# Shaping a nanobody against a MarR family regulator

A tyrosine stands out from one helix of the target, a MarR family EPS-associated transcriptional regulator from Thiodictyon. Near it lie small hydrophobic residues, a glutamate and several arginines. The binder is a nanobody (VHH).

Target sequence: MKVRRHLSDDLRYRLLKHLAEQPQASQRQLSQVLGVSVGSLNYCINALIERGWVKVTNFRNSRNKLAYAYLLTPSGIEAKTRIAVRFLQRKLEEHEALEQEIAQLRSEVAAAQEPLGETVSDQPSATVPVSTYPVA

Starting nanobody: QVQLVESGGGLVQAGGSLRLSCAASGSSISNYIMGWYRQAPGKQRELVAAILSRGNTYYADSVKGRFTISRDNAKNTVYLQMNSLKPGDTAVYYCNLDDFYDPDGYDYWGQGTQVTVSS

Computed backbone of the complex, before any changes:
């Protein structure tokens, strides 16, 4: 079974974006910010490192303790940009589809709320007015 | 065009072992991230284990230490060795092929194999 990946929930894009802004974030901090388990985050980071989009570098912080940063490589920056373009494209498609669905539902609700007297004035005697839904 | 066929599921007593296989056709698995997911009735499908193209592995906390994912690129097959099975491992297990690095990539799924763990 073939399923296109839903880019709006794509952890790799969200991780690349966050690391571009905060390369010194820990995996625990990233997992909390992105709403995923530490294990899932570790999996995604290792995939990005394997691809060559992210590298790990060590440094000593202001307290002279060893710390790590996850830096985007030049190919990682390019990949982030390419992924961001596709993410936007998918969001626009989702928005358009949602607008069409809302328009259809608005039409259905409007039709259900038509006054009975106007719709049956000619011939068949009307029985009970159609129940209405609140128009938002 | 890509097809994934799982096998090796069945009924097993708690504490027992099963080995799942996922045979791929239509594409080599060597450059893809391969994964095993599971779905119990009324629950969402969850990632159980994944193996990267260079062999690095990931495991869900609930199976770490008990399950082992491996791949055999020559046979175009991915395995899940499941040891010390618990009733909570009862689910349909799905093989996944993921083109992780392509923004327009597709996920490919097998039809699943049932694993039932009785007490």

Residues are numbered sequentially along each chain, without an antibody numbering scheme. All structures and binding outcomes here are computational estimates, and none has been measured. Each round mutates the running best, initially the starting nanobody, and is compared with it.

## 1. F100->I and Y101->R

Problem: In the binder's CDR3, F100 nestles among target R12, C44, A47 and L48. Its neighbor Y101 hydrogen-bonds to target E50 and the A47 backbone and rests against R51 and W53. What happens when both rings go?

Solution: The pair is predicted to be strongly deleterious. No reliable binding pose emerges. Isoleucine may underfill the pocket, and arginine may be repelled by target R51.

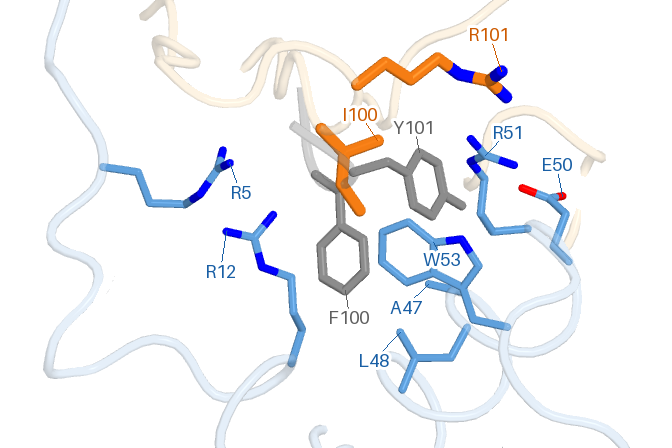
F100->I and Y101->R near target R12, A47, R51 and W53, with old side chains gray, new ones orange and target residues blue. Each close-up shows one of several predicted models, with close polar atoms joined by dashes; a bond that most other predictions lack is treated as absent in the text.

## 2. P103->D and G105->Y

Problem: CDR3's P103 lies against target I83 and R86, while G105 only grazes target R4 and R5. How do aspartate and tyrosine fare here?

Solution: The variant ranks far worse and cannot be placed with confidence. Proline restricts a backbone and glycine permits unusual turns, so replacing both may distort the loop.

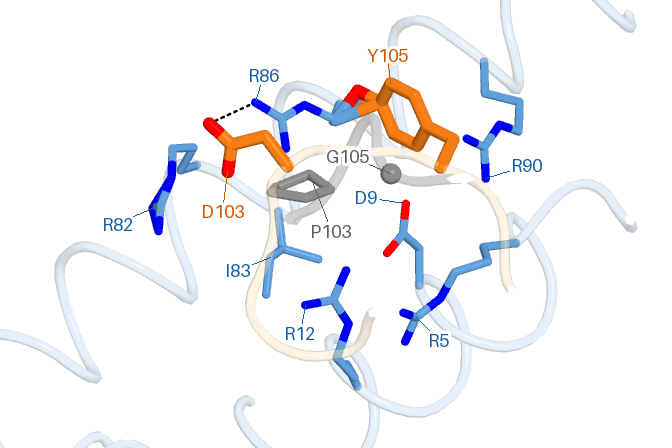
P103->D and G105->Y beside target R5, I83 and R86.

## 3. R54->G and G105->Q

Problem: R54, in CDR2, touches target E50 and hydrogen-bonds to it through the backbone. G105 makes little contact. What follows from shrinking one and enlarging the other?

Solution: This design ranks better and becomes the running best. G54 hardly reaches target E50, and binder S53 and D98 lose their bonds to target E50 and R5, respectively. However, Q105 and the P103 backbone now hydrogen-bond to target R12. These bonds may outweigh the losses, though neither mutation can be credited alone.

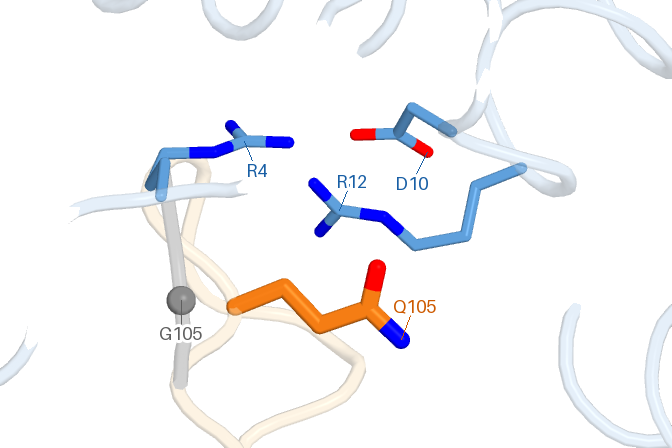
G105->Q with target R4, D10 and R12.

## 4. L52->S

Problem: CDR2's L52 sits against target Y43, A47 and E50. Can a small polar residue do its job?

Solution: Serine is predicted to be highly deleterious, leaving no dependable pose. It probably cannot cover the helix face between the target's tyrosine and alanine as leucine does.

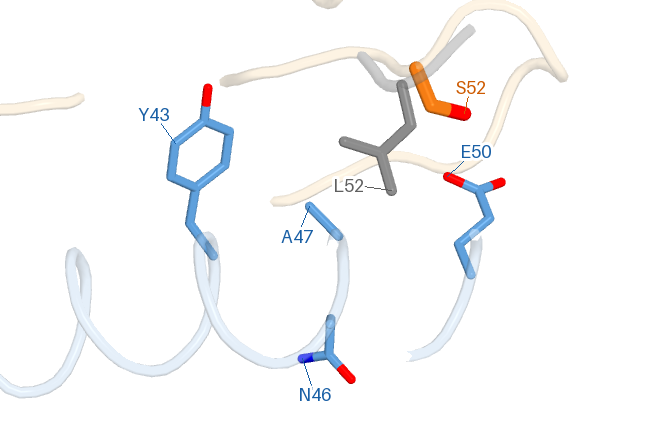
L52->S facing target Y43, A47 and E50.

## 5. D107->Q

Problem: D107, late in CDR3, forms a salt bridge with target R5. What does removing its charge do?

Solution: The mutation ranks far better and is carried forward. Q107 has no consistent target contact, and binder Y106 loses touch with target R4, so the contacts do not explain the gain. One possibility is that this acid-rich loop settles more easily with less negative charge.

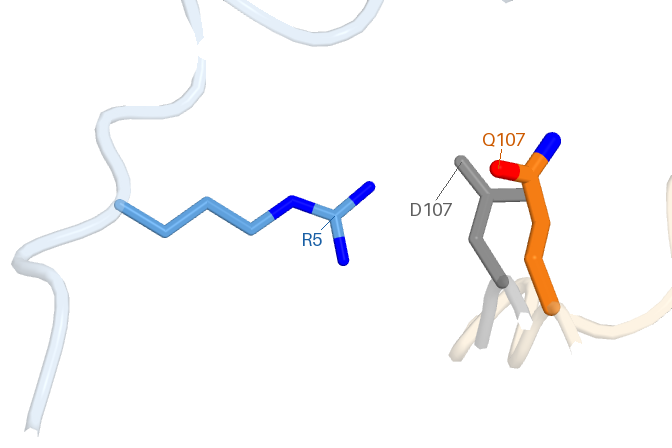
D107->Q next to target R5.

## 6. F100->W

Problem: Binder F100 occupies the pocket lined by target R12, C44, A47 and L48. How does a larger aromatic residue compare?

Solution: Tryptophan ranks much worse, and the complex becomes uncertain. Its double ring is probably too bulky for a space that accommodates phenylalanine.

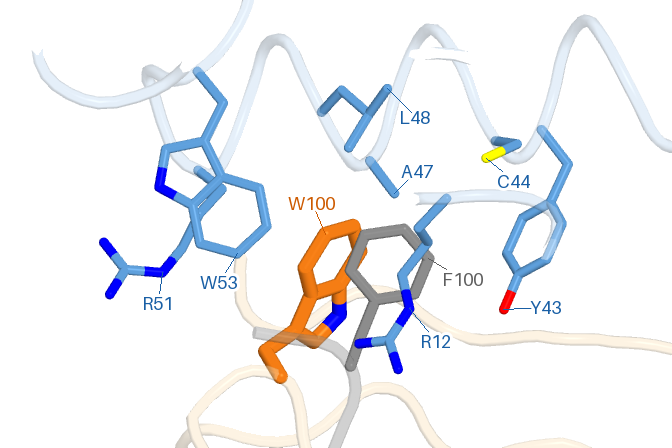
F100->W among target R12, C44, A47 and L48.

## 7. Y101->I

Problem: Binder Y101 hydrogen-bonds to the target's A47 backbone and leans on A47, R51 and W53. Is a hydrophobic side chain enough?

Solution: The change is predicted to be strongly deleterious, with no trustworthy pose. Isoleucine lacks both the hydroxyl and the flat ring, and either could matter.

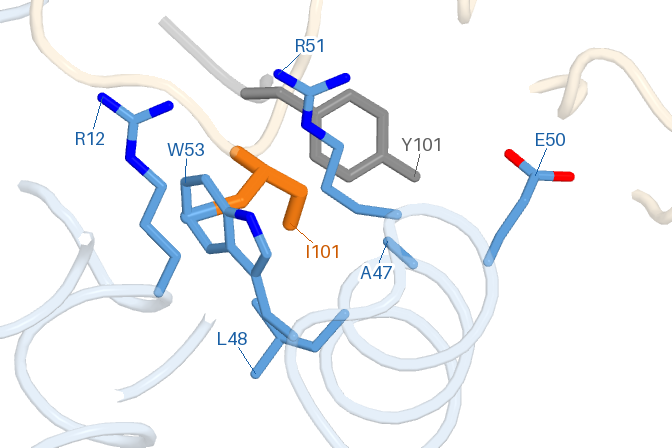
Y101->I near target A47, R51 and W53.

## 8. G54->E and D104->E

Problem: Binder G54 just brushes target E50, while CDR3's D104 makes salt bridges with target R86 and R90. What does glutamate do at both positions?

Solution: The result ranks far worse. E54 gains a backbone hydrogen bond to target E50 but brings like charges together. E104 pairs with target R4 instead of R86 and R90. Repulsion or the lost bridges may outweigh the new contacts that binder Q107 and Y108 make with the target's N-terminus.

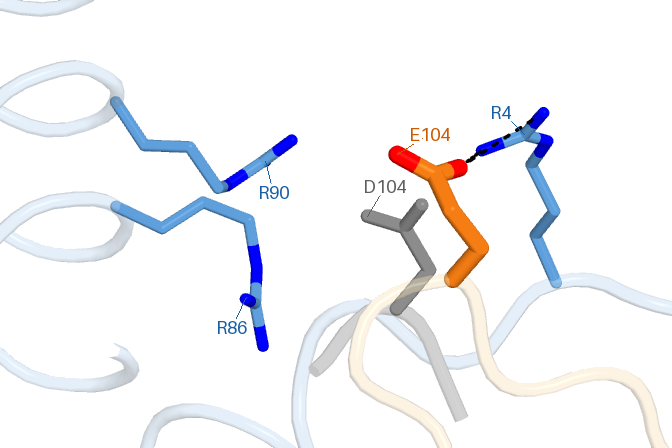
D104->E with target R4, R86 and R90.

## 9. Q105->G and Y106->V

Problem: Binder Q105 touches and hydrogen-bonds to target R12, whereas Y106 now has no stable contact. How does the loop respond to smaller residues?

Solution: The pair is predicted to be beneficial and gives the new running best. The restored G105 makes a backbone hydrogen bond to target R5, and V106 meets target K2. Binder D98 regains its salt bridge with target R5, while Q107 lies against R5 and pairs backbones with target V3. Together, the mutations seem to seat the loop closer to the N-terminus.

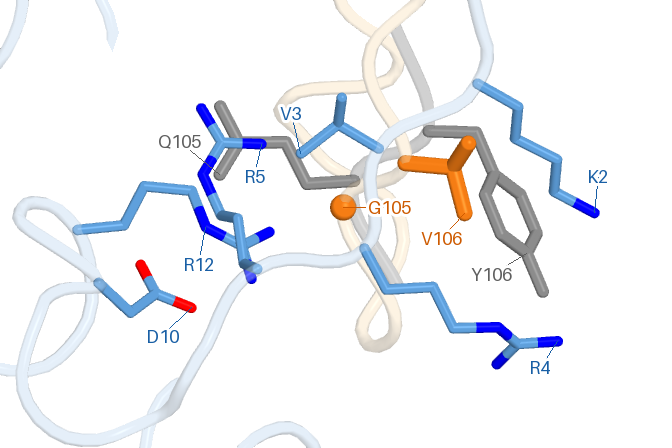
Q105->G and Y106->V beside target K2, V3, R5 and R12.

## 10. Q107->L

Problem: Binder Q107 pairs backbones with target V3 and rests on target R5. Does its polar tip matter?

Solution: Leucine is predicted to be about neutral, so glutamine stays. L107 keeps both interactions, although binder L52 loses contact with target Y43. The amide appears dispensable, as backbone pairing does not need it.

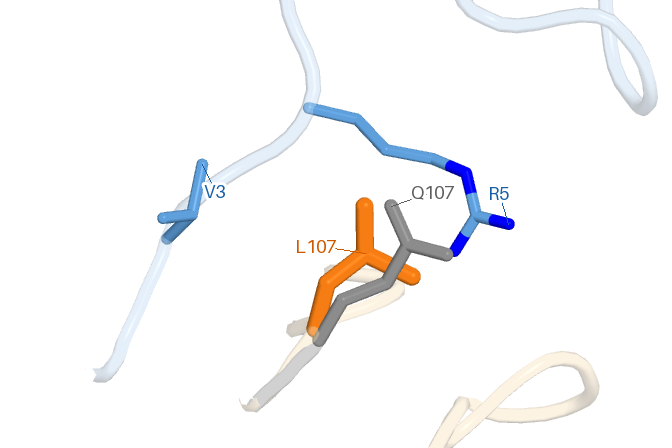
Q107->L alongside target V3 and R5.

## 11. Y101->E and V106->W

Problem: Binder Y101 bridges target A47, R51 and W53, and V106 touches target K2. What if the first becomes acidic and the second aromatic?

Solution: This combination ranks much worse. E101 retains only its contact with target R51, and the P103 backbone loses its bond to target R12. W106 spreads over target K2, V3 and R4, and CDR2 gains contacts, but these apparently cannot compensate.

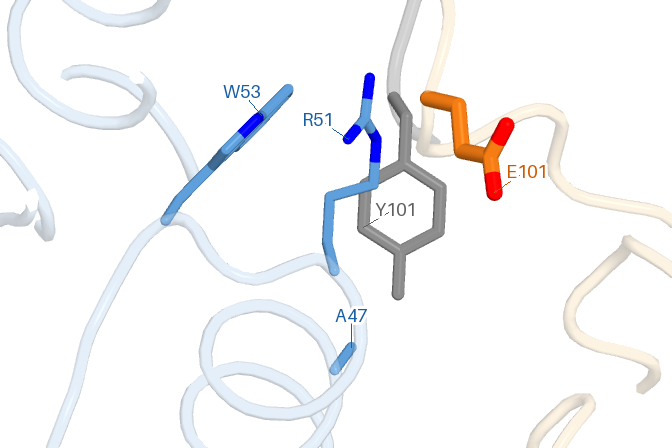
Y101->E near target A47, R51 and W53.

## 12. L52->V and F100->W

Problem: Binder L52 covers target Y43, A47 and E50, and F100 reaches in beside target C44 and L48. Can a smaller residue at one position balance a larger one at the other?

Solution: The prediction is strongly deleterious, with no convincing pose. Tryptophan was already unfavorable alone in round 6, so valine's own effect remains unknown.

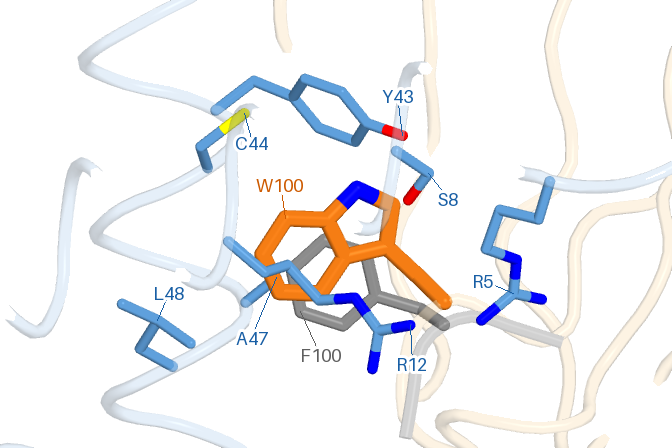
F100->W with target R12, Y43, C44 and L48.

## 13. P103->R and Y108->H

Problem: In CDR3, P103 lies against target R82 and R86 and hydrogen-bonds to target R12 through its backbone, while Y108 touches target K2. What do arginine and histidine bring?

Solution: The design ranks far worse and adopts a different pose. R103 only skims target H6, and H108 finds no lasting partner. Placing arginine among the target's arginines is a plausible cause, as is losing proline's rigidity.

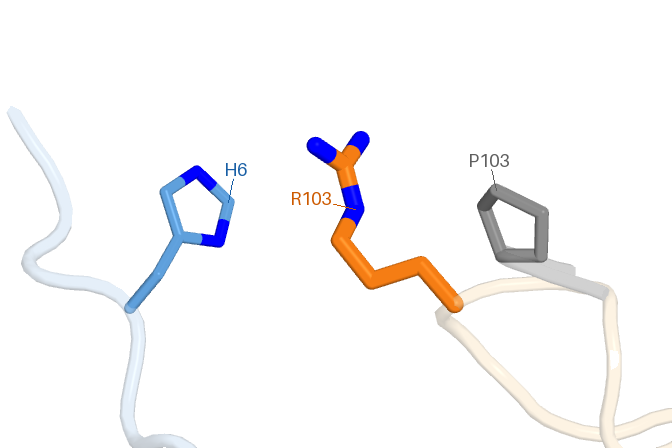
P103->R and target H6.

## 14. F100->L and Y101->F

Problem: Binder F100 fills the pocket by target C44 and L48, and Y101 hydrogen-bonds to the target's A47 backbone. Are conservative substitutions tolerated?

Solution: Together they are predicted to be highly deleterious, and the pose is unresolved. Leucine gives up the ring and phenylalanine the hydroxyl. Either loss could be responsible.

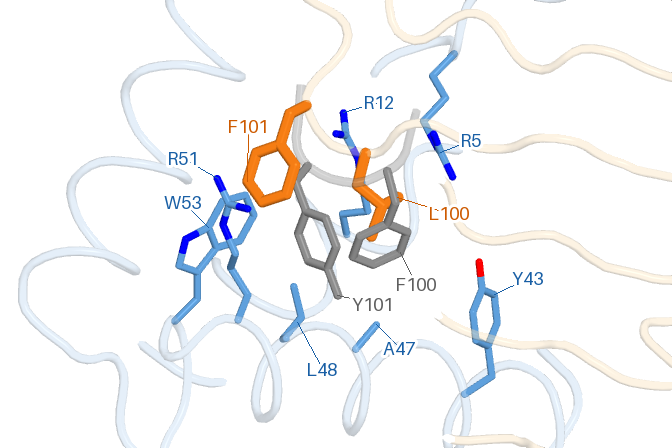
F100->L and Y101->F among target R12, A47, L48 and W53.

## 15. I33->F and D98->Q

Problem: CDR1's I33 touches target Y43. CDR3's D98 hydrogen-bonds to the same tyrosine and forms a salt bridge with target R5. How do a ring and a neutral amide compare?

Solution: They rank far worse, without a credible pose. Phenylalanine may crowd the tyrosine, and glutamine cannot form the salt bridge.

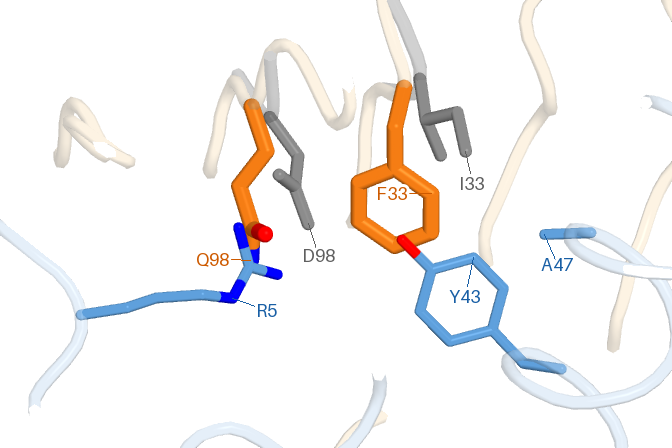
I33->F and D98->Q around target R5 and Y43.

## 16. Y58->R and Y101->S

Problem: CDR2's Y58 rests against target Y43 and N46, and Y101 against target A47, R51 and W53. Can other polar residues replace these tyrosines?

Solution: A large deleterious effect is predicted, and the binder has no clear placement. Serine keeps a hydroxyl but probably lacks the reach to use it. Arginine's share of the effect cannot be separated.

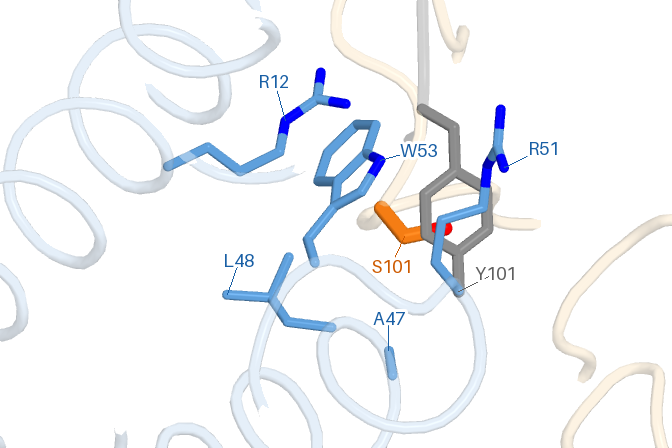
Y101->S beside target A47, R51 and W53.

## 17. I33->W and N56->H

Problem: Binder I33 contacts target Y43, and CDR2's N56 hydrogen-bonds to target E50. What happens with rings at both positions?

Solution: The variant ranks much worse and yields no reliable complex. As in round 15, extra bulk may crowd the target's tyrosine, though histidine could also disrupt the bond to E50.

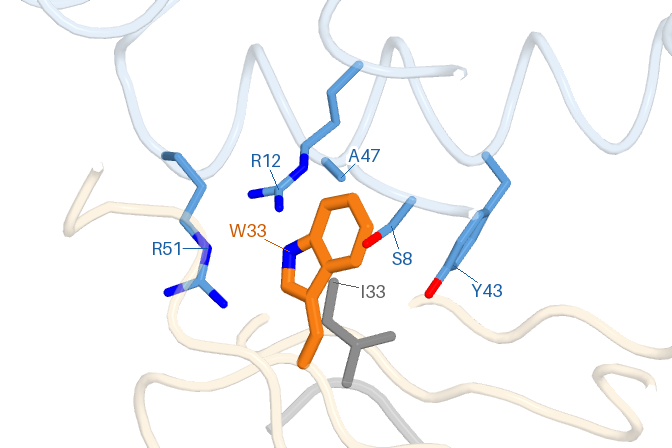
I33->W near target Y43 and A47.

## 18. Y58->S and D98->N

Problem: Binder Y58 flanks target Y43 and N46, while D98 links target Y43 and R5. What do serine and asparagine do here?

Solution: The pair is predicted to be strongly deleterious, and its pose is uncertain. Serine removes a broad contact surface, and asparagine keeps aspartate's shape without its charge. Both could loosen the hold on target Y43.

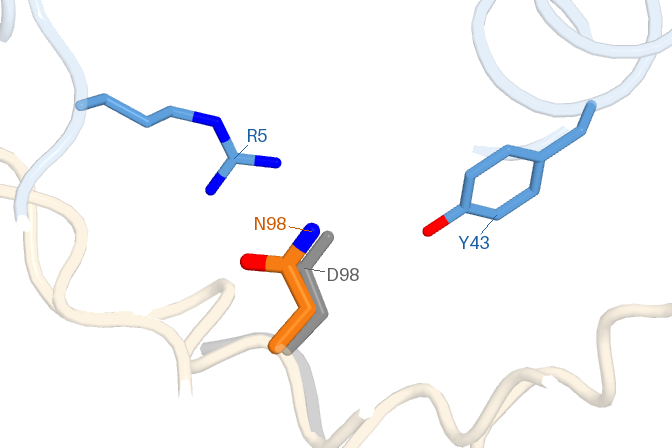
D98->N with target R5 and Y43.

## The final design

The best design overall comes from round 9. It carries R54->G, Y106->V and D107->Q, with position 105 back to glycine. It ranks far better than the start, and its predicted interface is confident.

Final nanobody: QVQLVESGGGLVQAGGSLRLSCAASGSSISNYIMGWYRQAPGKQRELVAAILSGGNTYYADSVKGRFTISRDNAKNTVYLQMNSLKPGDTAVYYCNLDDFYDPDGVQYWGQGTQVTVSS

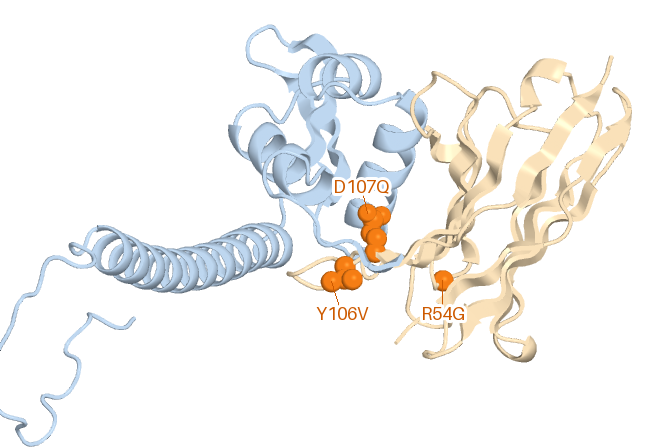
The whole final complex, with the target pale blue, the binder pale orange and side chains that differ from the start as orange spheres.

## What this target wants

The predictions favor a closely fitted aromatic pair in CDR3: F100 in the pocket by target C44 and L48, and Y101 against target R51 and W53, with its hydroxyl reaching the A47 backbone. Every variant altering either ranks far worse.

Around target Y43, they favor the hydrophobic L52, supported by I33, Y58 and the acidic D98. Toward target R86, they favor the rigid P103 and the short acid D104. Evidence for all of these except L52 comes from paired mutations and is less certain.

Along the target's N-terminus, the models favor backbone hydrogen bonds, with G105 and V106 together and an uncharged residue at binder position 107, where glutamine and leucine rank alike.

The predictions argue against tryptophan at binder position 100, serine at 52, replacing Y101 and aspartate at 107. More tentatively, they disfavor bulky rings at 33 and like charges facing target E50 or the target's arginines. A salt bridge or an extra contact does not by itself ensure better predicted binding.